# Side-chain swaps in a minibinder against 7,8-dihydroneopterin aldolase

The target is bacterial 7,8-dihydroneopterin aldolase.

Target sequence: MARHPDDPEDDLFGDEELDPDEDAEDLEPVVTVEISGLSVFTHHGVEEAERQVGQRLVFDVSFAVGASDATVTDRVEDTVDYADAAQQVLLVAQERSYRTLERLCSVVADRMIEHYGAEAVTVRAAKPEPPMPVSVDEVAVEVHRERA

Starting binder sequence: SKGERPFTPDEKEKISRRAAYYLMNLGIRAARERGDDAVADEIEDLFQRLIDGKVSPAEGLARILRLFEENNLPFSSPERRDRIMRLAARLAQ

A model of the two together, with the target as the first chain:
Amino acid sequence: MARHPDDPEDDLFGDEELDPDEDAEDLEPVVTVEISGLSVFTHHGVEEAERQVGQRLVFDVSFAVGASDATVTDRVEDTVDYADAAQQVLLVAQERSYRTLERLCSVVADRMIEHYGAEAVTVRAAKPEPPMPVSVDEVAVEVHRERA
Amino acid sequence: SKGERPFTPDEKEKISRRAAYYLMNLGIRAARERGDDAVADEIEDLFQRLIDGKVSPAEGLARILRLFEENNLPFSSPERRDRIMRLAARLAQ
Repeated sequence: MARHPDDPEDDLFGDEELDPDEDAEDLEPVVTVEISGLSVFTHHGVEEAERQVGQRLVFDVSFAVGASDATVTDRVEDTVDYADAAQQVLLVAQERSYRTLERLCSVVADRMIEHYGAEAVTVRAAKPEPPMPVSVDEVAVEVHRERA
Repeated sequence: SKGERPFTPDEKEKISRRAAYYLMNLGIRAARERGDDAVADEIEDLFQRLIDGKVSPAEGLARILRLFEENNLPFSSPERRDRIMRLAARLAQ
């Protein structure tokens, strides 16, 4: 329970001259791409009413791309283009019907891994206007995937 | 219009109900976000009457569409508005 890589008491100042084994492993900037509030309309579904009315989904996607591209090229433009990533989420959400939010989120996560080499992905999909006879703010599912 | 078959009465009820719930939730959120609590409260009252069966799905849909128009409530896009309006016209057939 003592593993805290983001612990603020861990001071990198001590690393400079002590341990050569740490030089290759201290790839300090992990690029995390976060896309928040991405609204997508779908007209898929098993029921006719579902297809006729459609449904808005709101995605929050967070994925870590290690320093692999930046380490090789040391260039910021080799990291993920977040506008392109948002378009990939739209394509997944609109390409075909999925019966569950869990499945849809998993496919989005797989796309981030496959297309951008993401090491870890968190995908949340929400229904902000759920067509329910109760007043709720939203119904949402969140999925976390890691590259194997 | 092309590709339109008549909806059955059961389909009309289910589609109208789903559309009304969607628009009422959208409208409440939009009104609250712009600080128009009077409009949001009016939509919430309509929503409760629909849930209680005091307003039919068709009447509920018609009323919420009027509230959107009268209060200039936003749809997610002009394309979405056009699709909902065309759907409403089909439901009236």

Nothing here has been measured; every structure and every effect on binding is a prediction.

## Alanine in place of Ile51

Introduced into this binder, alanine in place of Ile51 is a predicted setback for binding. The isoleucine, on helix 2, rests against target Pro133, whereas the alanine variant cannot be placed reliably on the target. A methyl group plausibly covers too little of the proline ring in this setting. The starting design remains the parent.

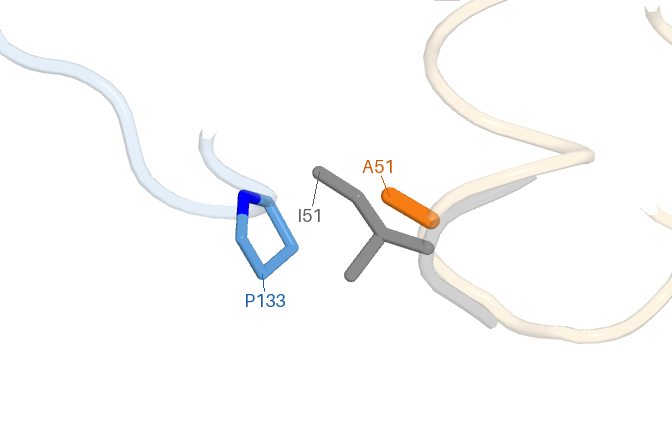
Alanine (orange) in place of binder Ile51 (gray), beside target Pro133 (blue). The close-ups each come from a single predicted structure, whose polar contacts are dashed; the text follows the consensus of the predictions, so the two can differ.

## Phenylalanine in place of Ile51

With phenylalanine in place of Ile51, the modelled complex seems more loosely bound. Again the contact with target Pro133 gives way to an uncertain binding position. Phenylalanine is amply hydrophobic, so the difficulty may be shape: a flat ring is a poor copy of a branched aliphatic chain. Ile51 stays.

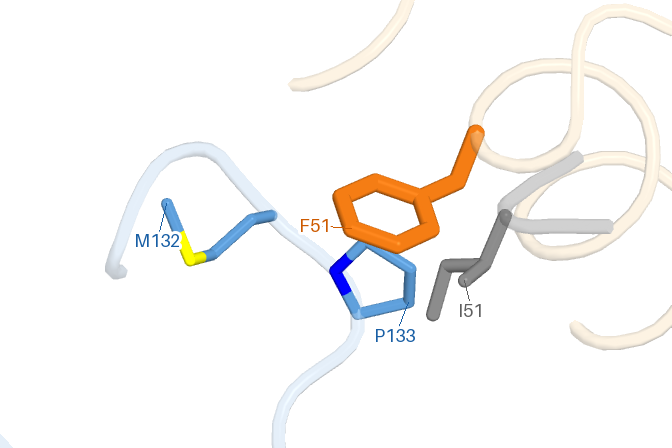
Phenylalanine in place of binder Ile51, with target Met132 and Pro133.

## Tryptophan in place of Phe47

Predicted affinity goes down for the variant with tryptophan in place of Phe47. This helix 2 phenylalanine only grazes target Met132 and Val134, and the variant has no dependable docking geometry. Perhaps the larger indole does not fit, but there are no contacts to check that against. The parent keeps Phe47.

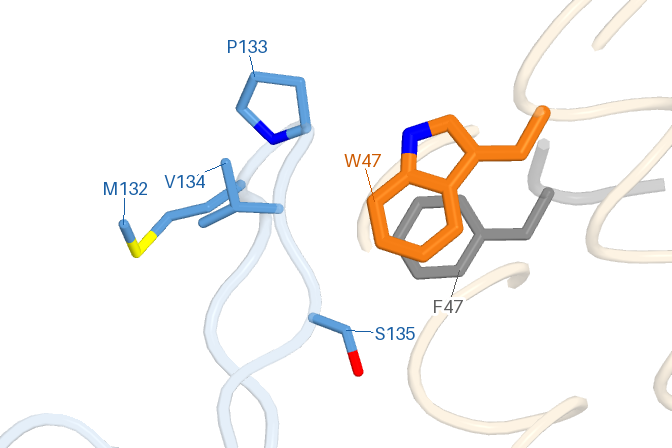
Tryptophan in place of binder Phe47, with target Met132, Pro133, Val134 and Ser135.

## Histidine in place of Arg83

Histidine in place of Arg83, on helix 4, is a predicted improvement for binding. The arginine lies against target His43 and hydrogen-bonds to it. Histidine keeps the packing but bonds instead to the backbone of target Gln52 and Val53, which suggests that a compact polar ring suits this spot.

Elsewhere, binder Arg18 trades its contact with target Val53 for a salt bridge to Glu47 and a hydrogen bond to the Pro131 backbone. Binder Tyr22 picks up target Gln55, while binder Leu87 leaves target Gln52. This variant becomes the parent.

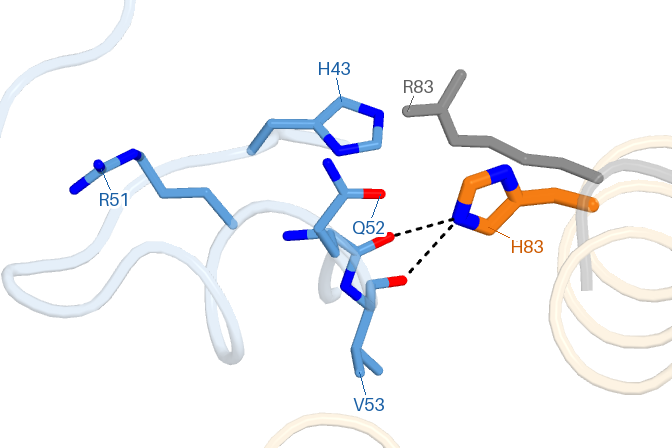
Histidine in place of binder Arg83, with target His43, Arg51, Gln52 and Val53.

## Arginine in place of Ile15

With arginine in place of Ile15, the computed complex seems far more loosely bound. The isoleucine, on helix 1, sits against Ala49 and Gln52 of a target helix, and the variant finds no convincing position. A long, charged side chain is probably hard to accommodate where a nonpolar one packs closely. The swap is dropped.

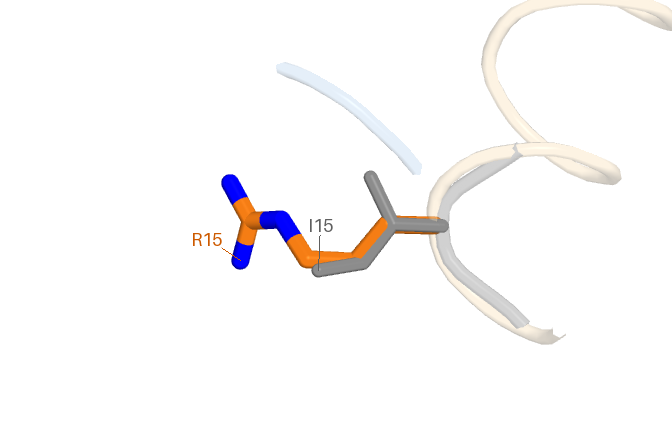
Arginine in place of binder Ile15, with the parent binder overlaid on the new pose and no target residue near enough to draw.

## Tryptophan in place of His83, histidine in place of Arg90

Predicted affinity falls with tryptophan in place of His83 and histidine in place of Arg90, both on helix 4. Trp83 touches target Phe41 as well as His43 and keeps the backbone hydrogen bond to Gln52, but loses the one to Val53. Arg90 brushes target Gln52, whereas His90 has no lasting partner.

Binder Ser76 gains a hydrogen bond to target Glu129, but binder Asn25 stops packing there, and binder Tyr22 leaves target Val53 and Gln55. Helix 1 may be less well seated, though neither swap can be blamed individually. Neither is kept.

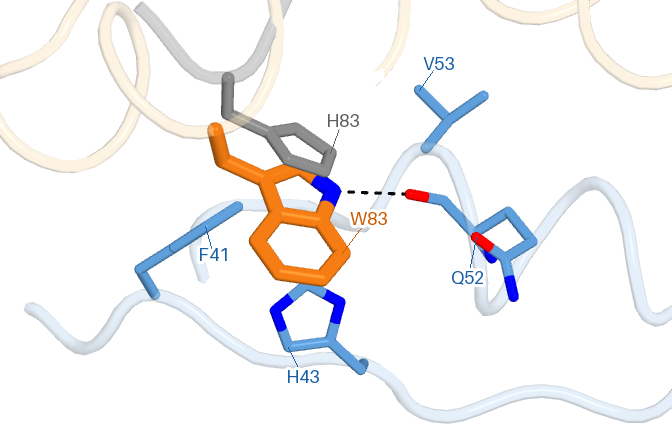
Tryptophan in place of binder His83, with target Phe41, His43, Gln52 and Val53.

## Tryptophan in place of Ile51

Introduced into the parent, tryptophan in place of Ile51 is expected to weaken binding. The indole still meets target Pro133, so the differences lie elsewhere. Binder Arg18 gives up its polar links to target Glu47 and Pro131 and returns to Val53. Binder Ala19 loses that valine, and binder Leu87 regains target Gln52. The added bulk may nudge the whole binder, and Ile51 is retained.

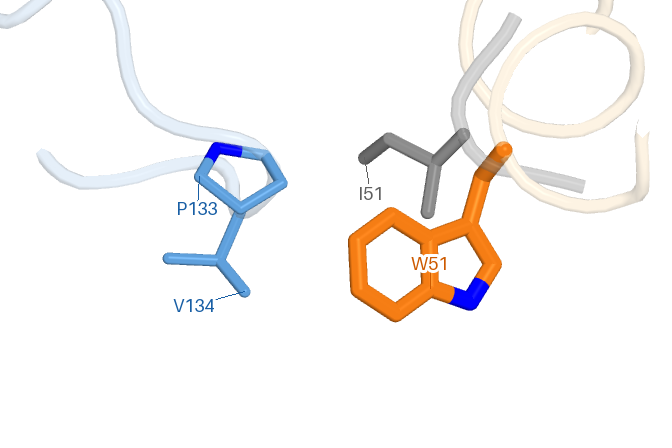
Tryptophan in place of binder Ile51, with target Pro133 and Val134.

## Methionine in place of Arg29

With methionine in place of Arg29, the predicted complex seems looser. This helix 1 arginine lies near the like charge of target Arg56, but also forms a salt bridge with target Glu129. Methionine removes both interactions and makes no persistent contact of its own, so the bridge is probably worth more than the repulsion costs. Among other shifts, binder Arg18 moves its salt bridge from target Glu47 to Glu50. Arg29 stays.

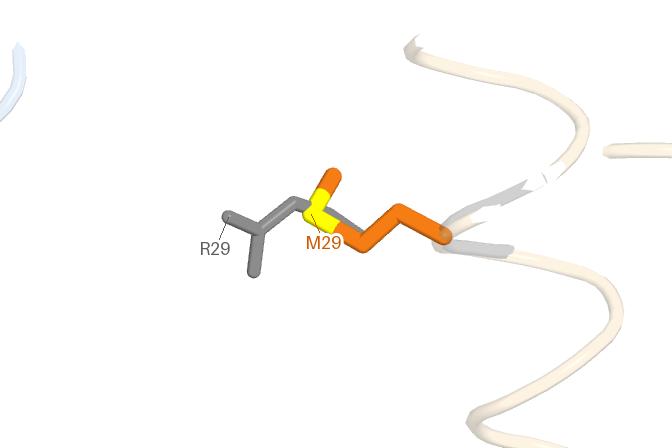
Methionine in place of binder Arg29, with the parent binder overlaid on the new pose and no target residue within drawing range.

## Tyrosine in place of Phe68

Computed affinity drops for the variant with tyrosine in place of Phe68. Neither residue, on helix 3, holds a contact with the target. Even so, binder Tyr22 loses target Val53 and Gln55, and binder Asn25 loses target Glu129, while binder Arg18 picks up Val53. The hydroxyl might disturb the binder's own packing, but the contacts offer no direct explanation. The parent is unchanged.

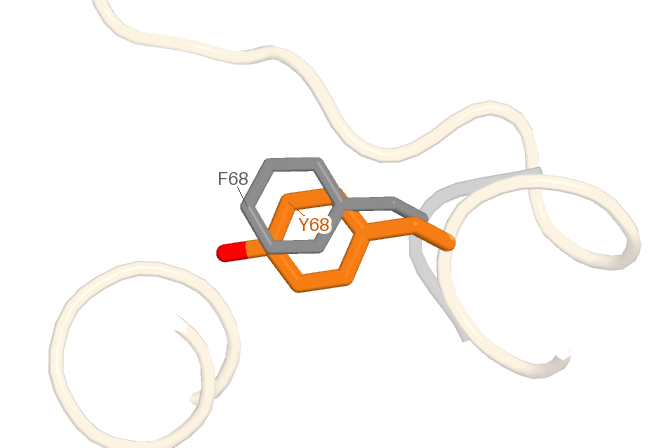
Tyrosine in place of binder Phe68, with no target residue close enough to show.

## Isoleucine in place of His83

Isoleucine in place of His83 is a large setback for predicted binding. Histidine packs against target His43 and hydrogen-bonds to the Gln52 and Val53 backbone; with isoleucine, the binder's placement becomes unreliable. A branched hydrocarbon offers neither a flat face nor a hydrogen-bonding group, which likely accounts for the loss. His83 is kept.

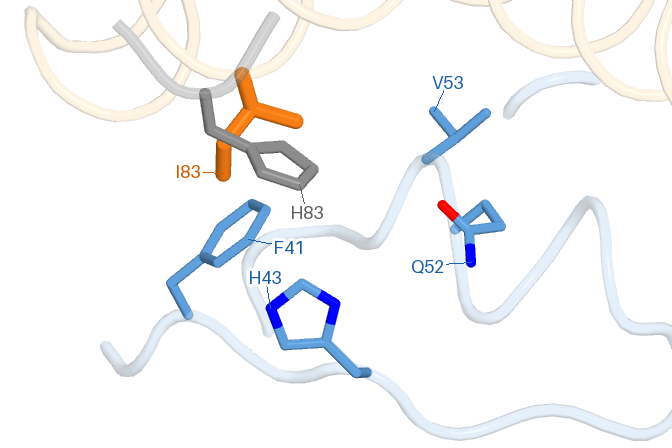
Isoleucine in place of binder His83, with target Phe41, His43, Gln52 and Val53.

## Phenylalanine in place of Tyr21, glutamate in place of Asn25

With phenylalanine in place of Tyr21 and glutamate in place of Asn25, the modelled complex seems less tightly bound. In the parent, both helix 1 residues engage one target loop. Tyr21 lies along its Pro131, Met132 and Pro133, while Asn25 touches Glu129 and Pro130 and hydrogen-bonds to the backbone of Pro130 and Val134.

Neither replacement maintains a target contact. The new glutamate may be repelled by target Glu129, but its effect cannot be separated from that of the missing tyrosine hydroxyl. Both swaps are discarded.

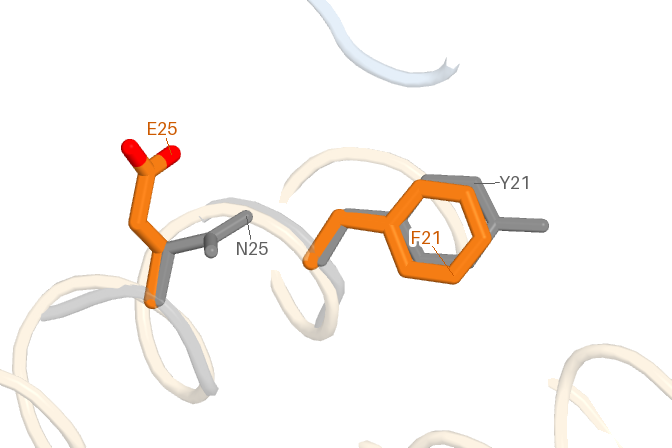
Phenylalanine and glutamate in place of binder Tyr21 and Asn25, with the parent binder overlaid on the new pose and no target residue near enough to draw.

## Valine in place of Arg18, alanine in place of Ile51

Predicted affinity goes up for the variant with valine in place of Arg18 and alanine in place of Ile51. On helix 1, valine gives up the salt bridge to target Glu47 and the hydrogen bond to the Pro131 backbone, and nestles among target Ala49, Val53 and Pro131. Ala51 still reaches target Pro133, although binder Tyr22 and Asn25 shed some contacts with that loop.

A small hydrophobic residue plausibly matches the nonpolar patch better than arginine does. Ala51 alone is unfavorable in the starting design, which points toward the valine, but the background differs and Val18 is never tested alone. The pair goes forward as the new parent.

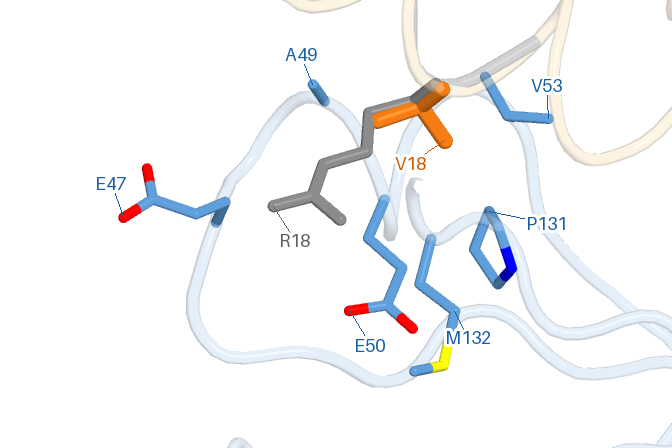
Valine in place of binder Arg18, with target Glu47, Ala49, Glu50, Val53, Pro131 and Met132.

## Phenylalanine in place of Leu87, lysine in place of Arg90

Introduced together on helix 4, phenylalanine in place of Leu87 and lysine in place of Arg90 are predicted to hurt binding. Leucine leans on target Val53, whereas phenylalanine meets Gln52 instead, and lysine loses the arginine's faint touch on that glutamine. Binder Ile15, Tyr22 and Ser76 also let go of target Gln52, Val53 and Phe41, respectively. The ring may crowd this corner, though the two swaps are not separated. Neither is carried forward.

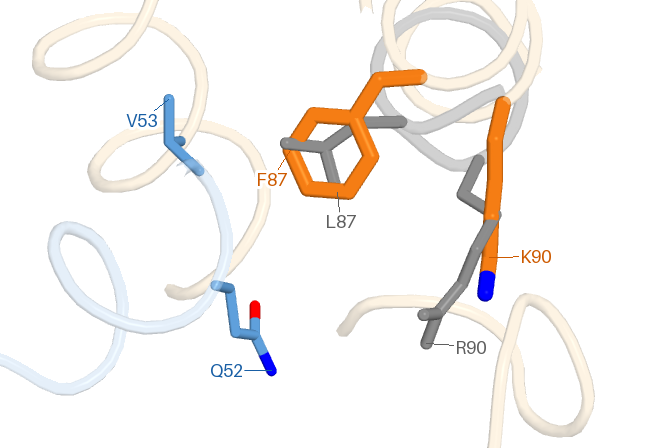
Phenylalanine and lysine in place of binder Leu87 and Arg90, with target Gln52 and Val53.

## Glutamate in place of Arg80

With glutamate in place of Arg80, the modelled complex seems far more tightly bound. This helix 4 position stays against target Phe41 but loses its hydrogen bonds to the backbone of target Val53 and Gly54. The gains lie nearby: binder Tyr22 bonds to the backbone of target Arg56, binder Ser76 leaves Phe41 to hydrogen-bond with the same arginine, and binder His83 now touches Phe41.

Reversing the charge probably makes this face of the binder more welcoming to target Arg56, although no direct salt bridge appears. This variant becomes the parent.

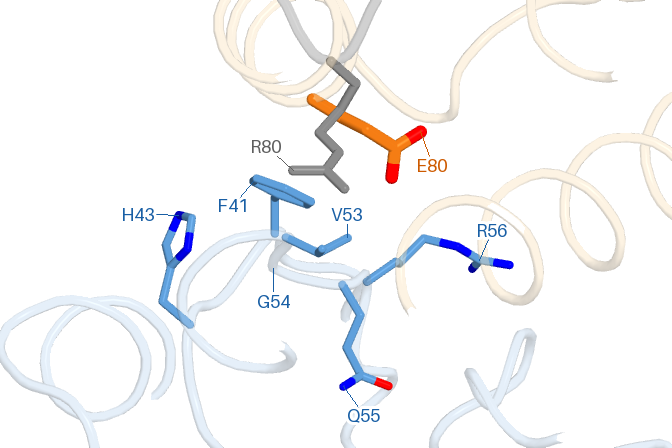
Glutamate in place of binder Arg80, with target Phe41, His43 and Val53 through Arg56.

## Leucine in place of Tyr21

Predicted affinity stays about the same with leucine in place of Tyr21. Leucine covers target Pro131, Met132 and Pro133 as tyrosine does, suggesting that nonpolar surface matters more here than the aromatic ring or its hydroxyl. The parent keeps Tyr21.

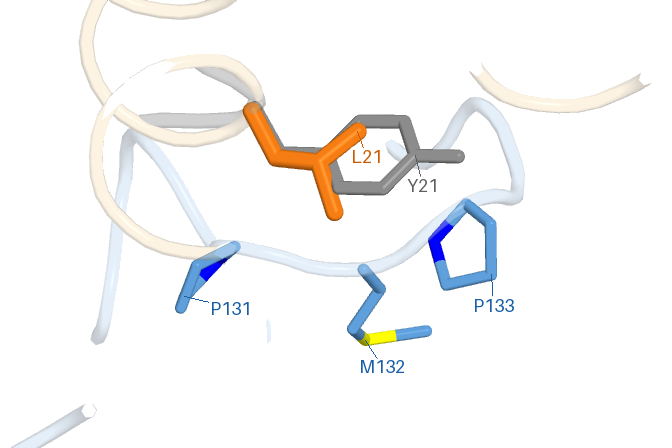
Leucine in place of binder Tyr21, with target Pro131, Met132 and Pro133.

## The resulting design

The best design carries Val18, Ala51, Glu80 and His83. Its predicted binding is far better than that of the starting design, and its interface is modelled with confidence.

Final binder sequence: SKGERPFTPDEKEKISRVAAYYLMNLGIRAARERGDDAVADEIEDLFQRLADGKVSPAEGLARILRLFEENNLPFSSPEERDHIMRLAARLAQ

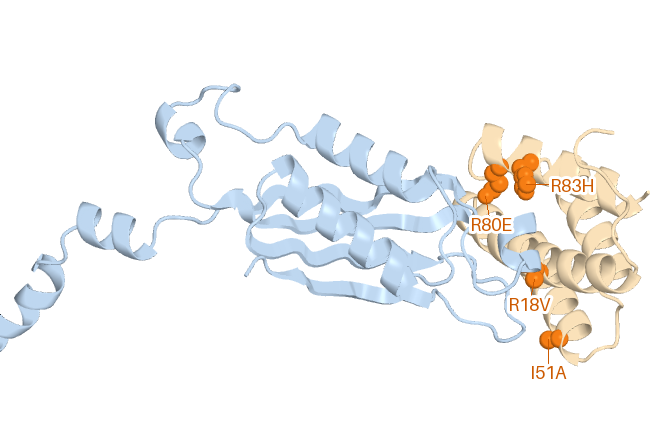
The whole final complex, with the target pale blue, the binder pale orange and the side chains that differ from the start as orange spheres.

## What this target wants from a binder

On helix 1, the predictions favor compact hydrophobic residues at 15, 18 and 19, against the target surface formed by Ala49, Gln52, Val53 and Pro131. Position 21 accepts tyrosine or leucine along the target's proline-rich loop. Binder Tyr22, Asn25 and Arg29 supply hydrogen bonds to the target backbone, and Arg29 also pairs with target Glu129.

On helix 4, they favor glutamate over arginine at 80, near target Phe41 and Arg56, and a small hydrogen-bonding ring at 83, beside target His43. Binder Leu87 remains on target Val53. On helix 2, phenylalanine at 47 and an aliphatic residue at 51 meet target Pro133, with alanine at 51 faring well only in designs that also carry Val18 and His83.

The predictions argue against arginine at 15, methionine at 29, isoleucine at 83, added aromatic bulk at 47 or 51, and tyrosine at 68, even though that position lies outside the interface.